# Nanobody swaps against the YHS domain-containing (seleno)protein

The nanobody covered a surface formed by a short strand, its flanking loops and a neighbouring helical stretch of the YHS domain-containing (seleno)protein from Thiohalocapsa halophila. Every structure and outcome here came from computational prediction, and none was measured in an experiment.

Target sequence: MSRKPLASTLLWAVLILTAPLTVQPEVTTPGDAAPAIGGYSPVSYFTVGRPEKGSPRYTGTHEGKVYWLTSAEQVQRFEADPDTYAPVFPDHCPYSLSLGRSVAIDPRNFLIMGDNLLLFHASAEMDTIARELEAEGPDKMLDRARSNLMRMRF

Starting nanobody: QVQLQESGGGLVQPGGSLRLSCAASGFTFSNYNMGWFRQAPGKEREFVAASNPIDGSTNYADSVKGRFTISTDNAKNTVYLQMNSLNSGDTAVYYCAARLALGTADGRDLTWTYWGQGTQVTVSS

Computed backbone of the complex, before any changes:
Amino acid sequence: MSRKPLASTLLWAVLILTAPLTVQPEVTTPGDAAPAIGGYSPVSYFTVGRPEKGSPRYTGTHEGKVYWLTSAEQVQRFEADPDTYAPVFPDHCPYSLSLGRSVAIDPRNFLIMGDNLLLFHASAEMDTIARELEAEGPDKMLDRARSNLMRMRF
Amino acid sequence: QVQLQESGGGLVQPGGSLRLSCAASGFTFSNYNMGWFRQAPGKEREFVAASNPIDGSTNYADSVKGRFTISTDNAKNTVYLQMNSLNSGDTAVYYCAARLALGTADGRDLTWTYWGQGTQVTVSS
């Protein structure tokens, strides 16, 4: 008598009993890629005037990047008008870009000009940035930043 | 260029009211915190009130809280200071000021970049 049917039944029962219900939380998600702008909500700058951390539970996608939002309401706002809420340069300080340098942003250094969210790399430069923006406006800086970014990519 | 022009100053009796106006031009008004400062003779310029254009929040010096109200008319690019229950300690030159509405990671306030010429307020019996 080689093997009992009961042993085979127990193997199938264990597989059936462990069917995804007892696996580590189902949250080993394919969406664990780092969010844009350090997980700060791009909407909160416009609605409450300050940086707020979003949640991986509330996401929006724009131009190949995943943004975290603070609520379902913010997801609706973001998806209705992502070009307004998404930062103009999600990876690079636009001031540094305008000077020909590629420097990562800190999402806590921000400015809104018109419908544009701008994120900058260093708190120590914010007075200088503000003065230069006030002297010549944002359009020239942004045009230089766009031109320099294109040149760096190609 | 940027211009801030105050008006509405004058002579007023103690307990009276006055409304200051500041017309702004040369920048996108909705991008700026607008504020009021004052300077009495022989004293340092002091903060009075400010408004944040993003969320409409306001902030006041303790000495004027409850008596003064800052407001804006975005269609006219104008900020106002309604001044009630005036006393002799309110006698000063009042300045309109503006700075970009922004945040920094270290939480420091930016300098106020644009200033008006000032309007005299005199509280005298």

Residues are numbered sequentially along each chain, without an antibody scheme. All swaps were in the binder, and each trial was built on and compared with the baseline, the best design up to that point.

1. N31E+L102Y+G103I+D106T changed CDR1 and CDR3. On the target, N31 had touched M113 and G114, L102 had lain against L111 and M126, G103 had hydrogen-bonded to the F110 backbone, and binder D106 had met S123. Against the baseline, the variant lost on predicted affinity. It could not be placed reliably, and no single swap could be blamed.

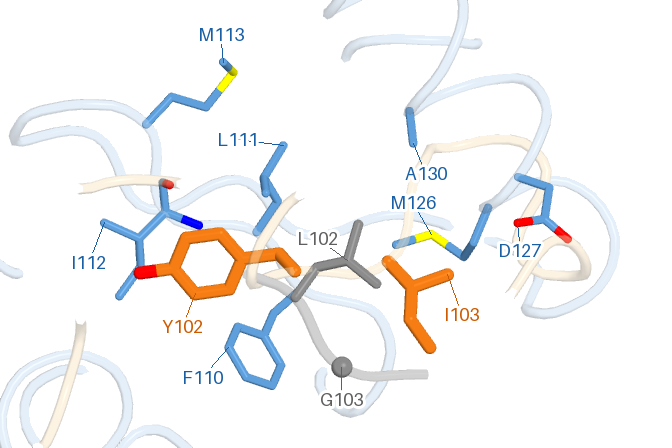
G103I and L102Y are laid onto the earlier pose near target F110, L111 and M126, with old side chains gray, new ones orange and target residues blue. Dashes in these pictures mark polar contacts in a single prediction; a bond that most other predictions lack is treated as absent in the text.

2. L100F put an aromatic ring in place of a CDR3 leucine that rested on target L111, A130 and E134. The swap yielded a much looser binder in the prediction. No dependable pose emerged, but the ring may have been too bulky for the space between strand and helix.

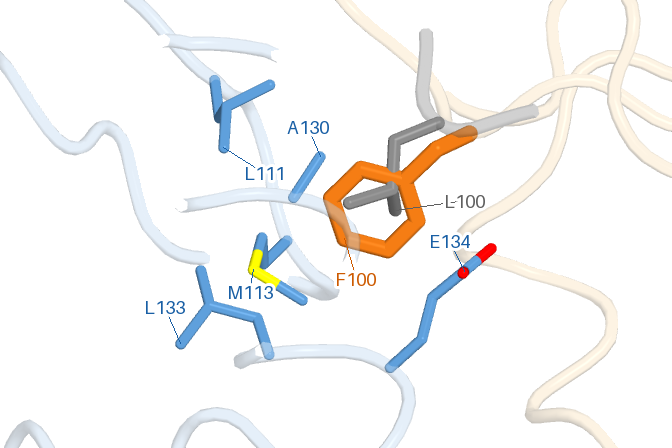
L100F is shown among target L111, M113, A130 and E134.

3. N31H replaced the CDR1 asparagine that leaned on target M113 and hydrogen-bonded to the backbone of target G114. Basically, the swap left predicted binding where it was, and it was not kept. H31 preserved both interactions and also nestled against G114, while binder L100 reached target M113 and binder T111 bonded to target D127. Histidine seemed able to do the asparagine's job, though the added contacts brought no evident gain.

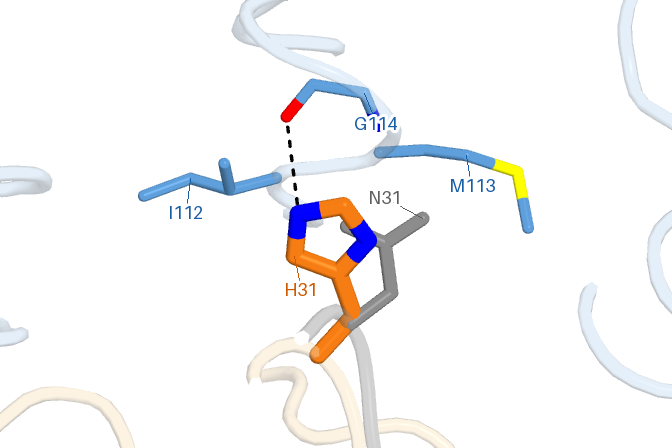
N31H is shown beside target I112, M113 and G114.

4. N31V+Y32F+T104S+T111S altered N31 at target M113 and G114, Y32 at target E134, T104 at target M126, and T111, which grazed target D127. With these swaps introduced, computed affinity fell sharply. The model settled on no binding position, leaving the loss unexplained even though most of the changes were chemically mild.

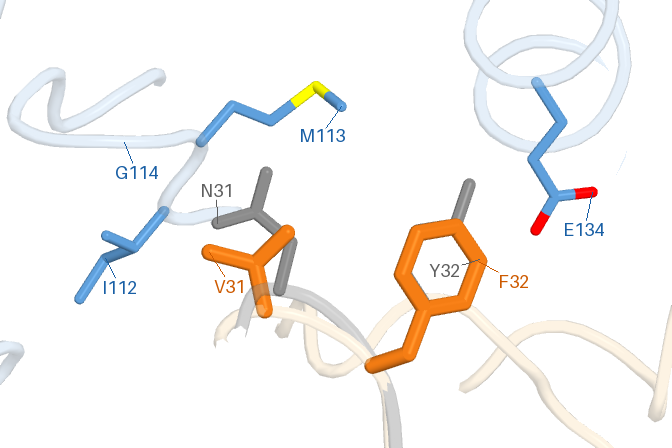
N31V and Y32F are overlaid on the earlier pose near target M113, G114 and E134.

5. L100Y exchanged the leucine lying on target L111, A130 and E134 for tyrosine. By the prediction, it probably impaired binding greatly. Its contacts could not be read with confidence. As with phenylalanine, a large flat ring may have suited this spot less than a branched aliphatic chain.

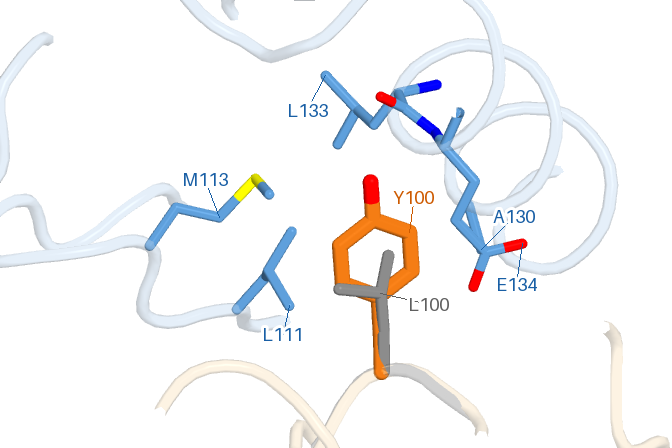
L100Y is laid onto the earlier pose among target L111, A130 and E134.

6. A105G removed the methyl group of a CDR3 residue that sat against target R108 and hydrogen-bonded through its backbone to target R108 and N109. The variant lost to the baseline on modelled affinity and had no trustworthy pose. Glycine can make the same backbone bonds, so lost packing or a floppier loop was the likelier cause.

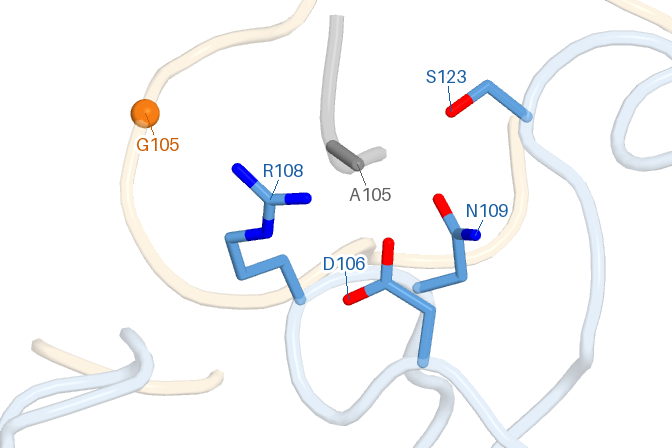
A105G is superimposed on the earlier pose near target R108, N109 and S123.

7. L100P placed proline where leucine had met target L111, A130 and E134. Applied to the baseline, it yielded a binder predicted to be far looser. The complex was too uncertain to interpret, but proline may have both shortened the side chain's reach and distorted CDR3.

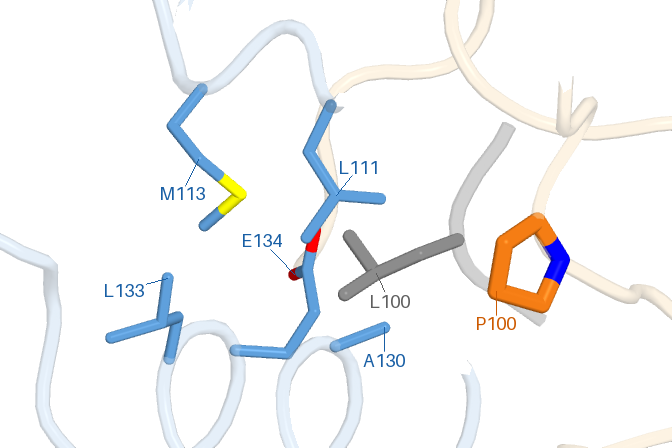
L100P is shown with target L111, A130, L133 and E134.

8. Y32D+L102F+D106Y+R108Y replaced Y32 at target E134, L102 at target L111 and M126, and binder D106 and R108, both at target S123. Together, the swaps pushed computed binding steeply downward. No reliable pose remained. The new aromatic rings might have crowded CDR3, although the charge placed near target E134 was also a suspect.

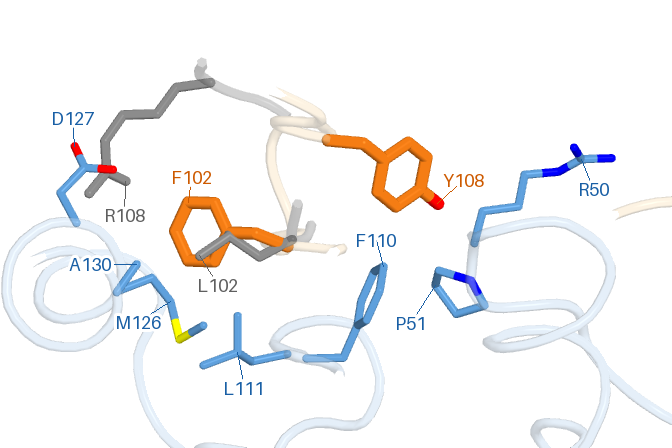
L102F and R108Y are shown with target residues including F110, L111, M126 and D127.

9. L100K substituted lysine for the leucine touching target L111, A130 and E134. With lysine introduced, predicted affinity fell a long way, and the binder's placement became uncertain. Despite the acidic E134 nearby, this largely nonpolar spot probably disfavored a buried charge.

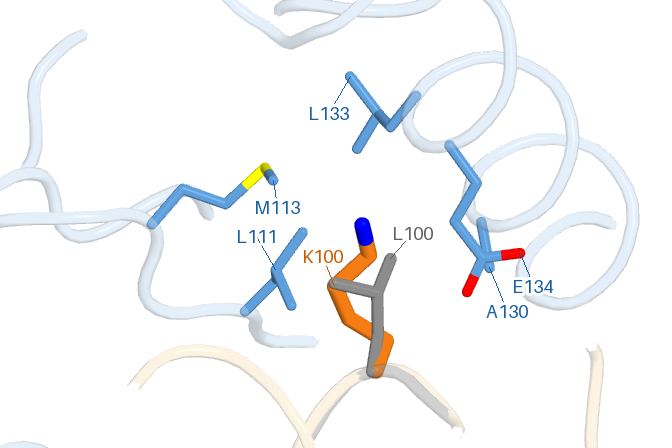
L100K is laid onto the earlier pose among target L111, A130 and E134.

10. N31Y+I54L+L100E+G103T spanned all three CDRs. N31 had contacted target M113 and G114, I54 target F46 and I112, L100 target L111, A130 and E134, and G103 the target F110 backbone. The set probably impaired binding severely, as modelled, and gave no credible pose. L100E was a plausible cause given the other swaps there, but it was not tested alone.

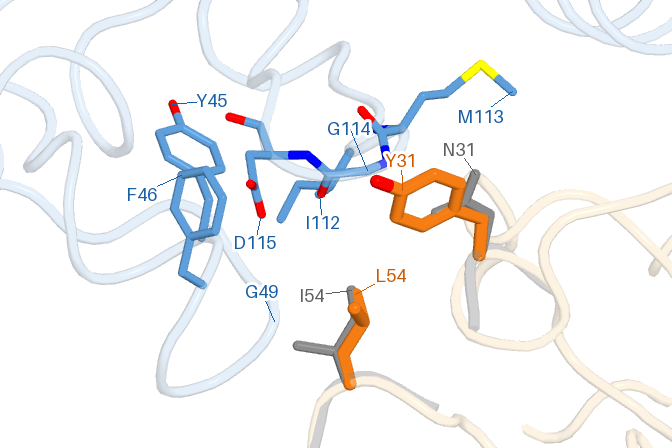
N31Y and I54L are overlaid on the earlier pose near target F46, I112, M113 and G114.

11. G103R added a long side chain to the CDR3 glycine that paired, backbone to backbone, with target F110. Against the baseline, the variant won on predicted affinity and was carried forward. R103 retained the hydrogen bond and also lay against F110. Elsewhere, binder L102 reached target A130, binder R108 settled against target S123, and the binder T111 backbone bonded to target D127. The arginine probably helped by covering the aromatic residue without disturbing the backbone pairing.

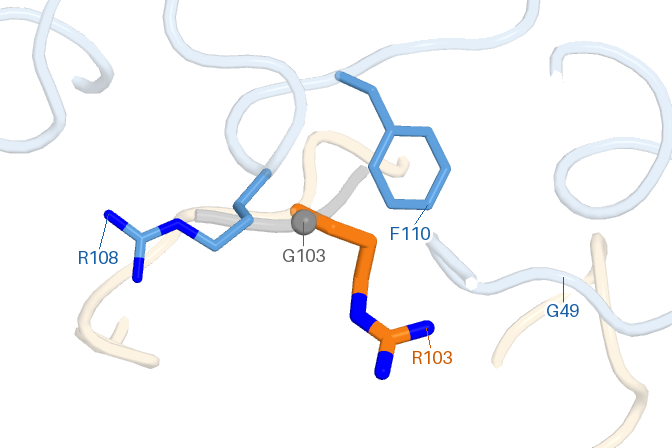
G103R is shown beside target G49, R108 and F110.

12. T113S trimmed a methyl group from the CDR3 threonine that pressed on target E134 and hydrogen-bonded to it. The swap yielded a tighter binder by computation and joined the baseline. S113 kept a hydrogen bond to E134 but gave up the packing. The contacts did not explain the gain, though a smaller residue may have sat more easily beside the glutamate.

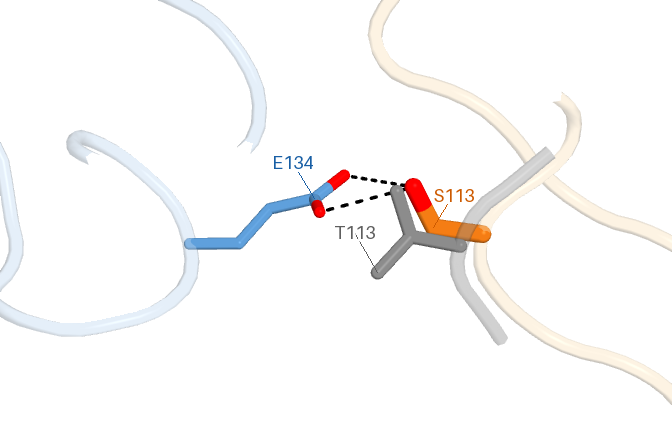
T113S is shown next to target E134.

13. N31R+Y32F+D55R+A105Y changed N31 at target M113 and G114, Y32, now only brushing target E134, and D55, which skimmed target V48 and G49. It also changed A105, which bonded to target R108, N109 and S123. These swaps pushed predicted binding far downward. No firm pose resulted. Tyrosine may have been too large for the alanine's close approach, but its effect could not be separated from the others.

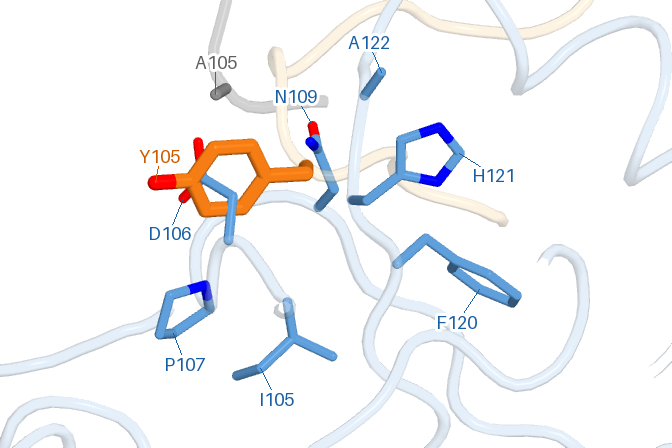
A105Y is laid onto the earlier pose near target D106, N109 and F120.

14. P53S+S57T+R99V+W112L changed CDR2 and CDR3 residues that had no consistent contact with the target. With these swaps introduced, modelled affinity rose, and all four entered the baseline. The pose shifted: L112 rested on target A130 and L133, S53 grazed target G114, and T57 and V99 made no lasting contact. In CDR1, T28 bonded to target D139, N31 paired backbones with target G114, and Y32 met target M113. Binder I54 left target G49, and binder L100 left target A130 and L133. L112 may have taken over that nonpolar helix face as the binder resettled, though no swap was isolated.

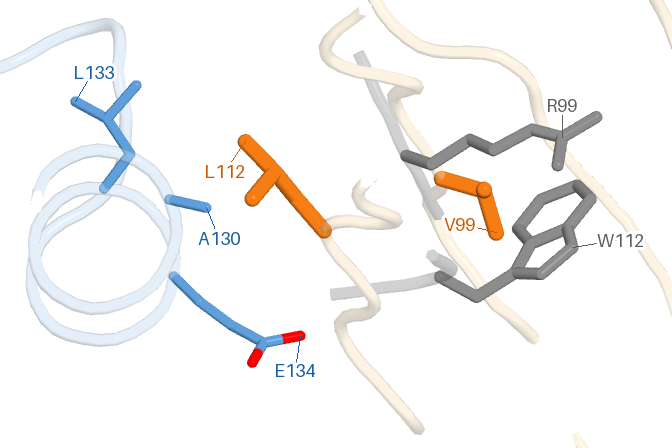
W112L and R99V are shown with target A130, L133 and E134, with the old binder laid onto the new pose.

15. R103Y+T104V+L110N+L112Y replaced R103 at target F110, T104 at target M126, L110 at target M126, D127 and A130, and L112 at target A130 and L133. Judging by the prediction, the combination probably impaired binding greatly. The binder adopted a different pose, in which Y103 only brushed target M126 and D127 and the other new residues held no stable contact. Putting more polar groups in place of both leucines may have undone the hold on the helix.

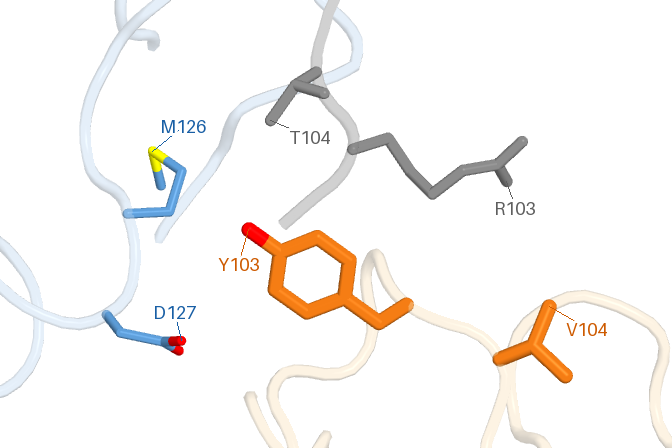
R103Y and T104V are shown with target M126 and D127, with the old binder superimposed on the new pose.

16. L102Q+A105D+R108E+S113A altered L102, which nestled among target L111, F120, M126 and A130, and A105 at target R108 and N109. Binder R108 had formed a salt bridge with target D127, and the S113 backbone had bonded to target E134. Against the baseline, the variant lost heavily on predicted affinity. It could not be positioned with confidence. A polar group in the leucine's niche and a negative charge facing D127 could both have contributed.

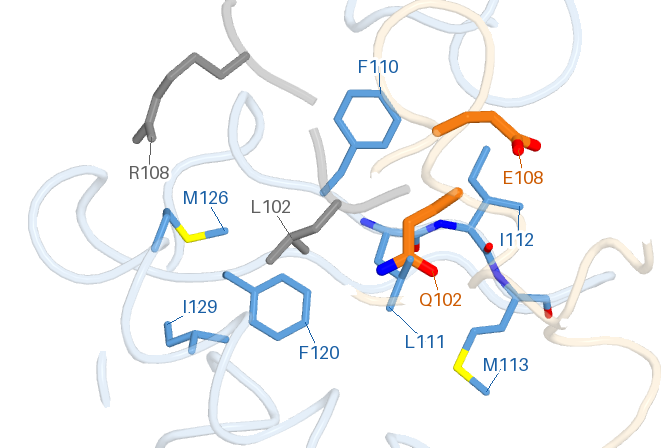
L102Q and R108E are laid onto the earlier pose near target L111, F120 and M126.

The best design overall came from trial 14 and carried P53S+S57T+R99V+G103R+W112L+T113S. It was predicted to bind far better than the start, with a confidently modelled interface.

Final nanobody: QVQLQESGGGLVQPGGSLRLSCAASGFTFSNYNMGWFRQAPGKEREFVAASNSIDGTTNYADSVKGRFTISTDNAKNTVYLQMNSLNSGDTAVYYCAAVLALRTADGRDLTLSYWGQGTQVTVSS

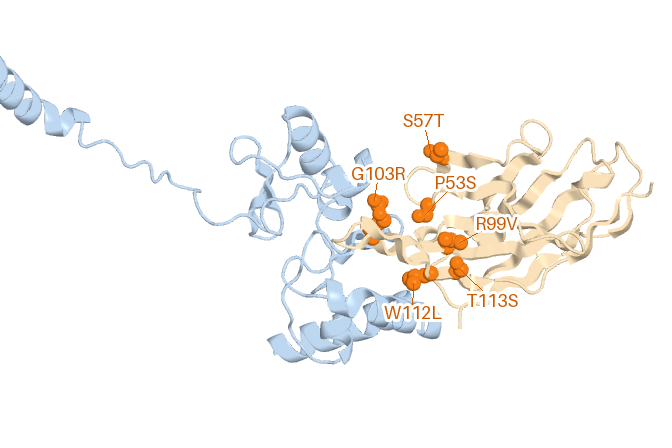
The whole final complex is shown with the target pale blue, the binder pale orange and the side chains that differ from the start as orange spheres.

The predictions favored an interface carried mainly by CDR3, with leucines covering the target's nonpolar strand and helix. Binder L100 lay on target L111, M113 and P138, binder L102 on target L111, F120, M126 and A130, and binder L110 and L112 along the helix between target M126 and L133. The evidence was firmest at position 100, where aromatic rings, proline and lysine each caused a large predicted loss. The other leucines were varied only in combinations.

Around this core, the predictions favored backbone pairing with target F110 and R108, with arginine over glycine at binder position 103 and alanine over glycine at 105. They also preferred serine to threonine at 113, beside target E134. Binder R108 supplied a positive charge opposite target D127, while CDR1 engaged target M113, G114 and D139, and asparagine and histidine had served about equally at position 31 in the starting design. The clearest things to avoid were those replacements of L100 and glycine at 105. Less certainly, the predictions also disfavored polar or bulky residues in place of the other leucines.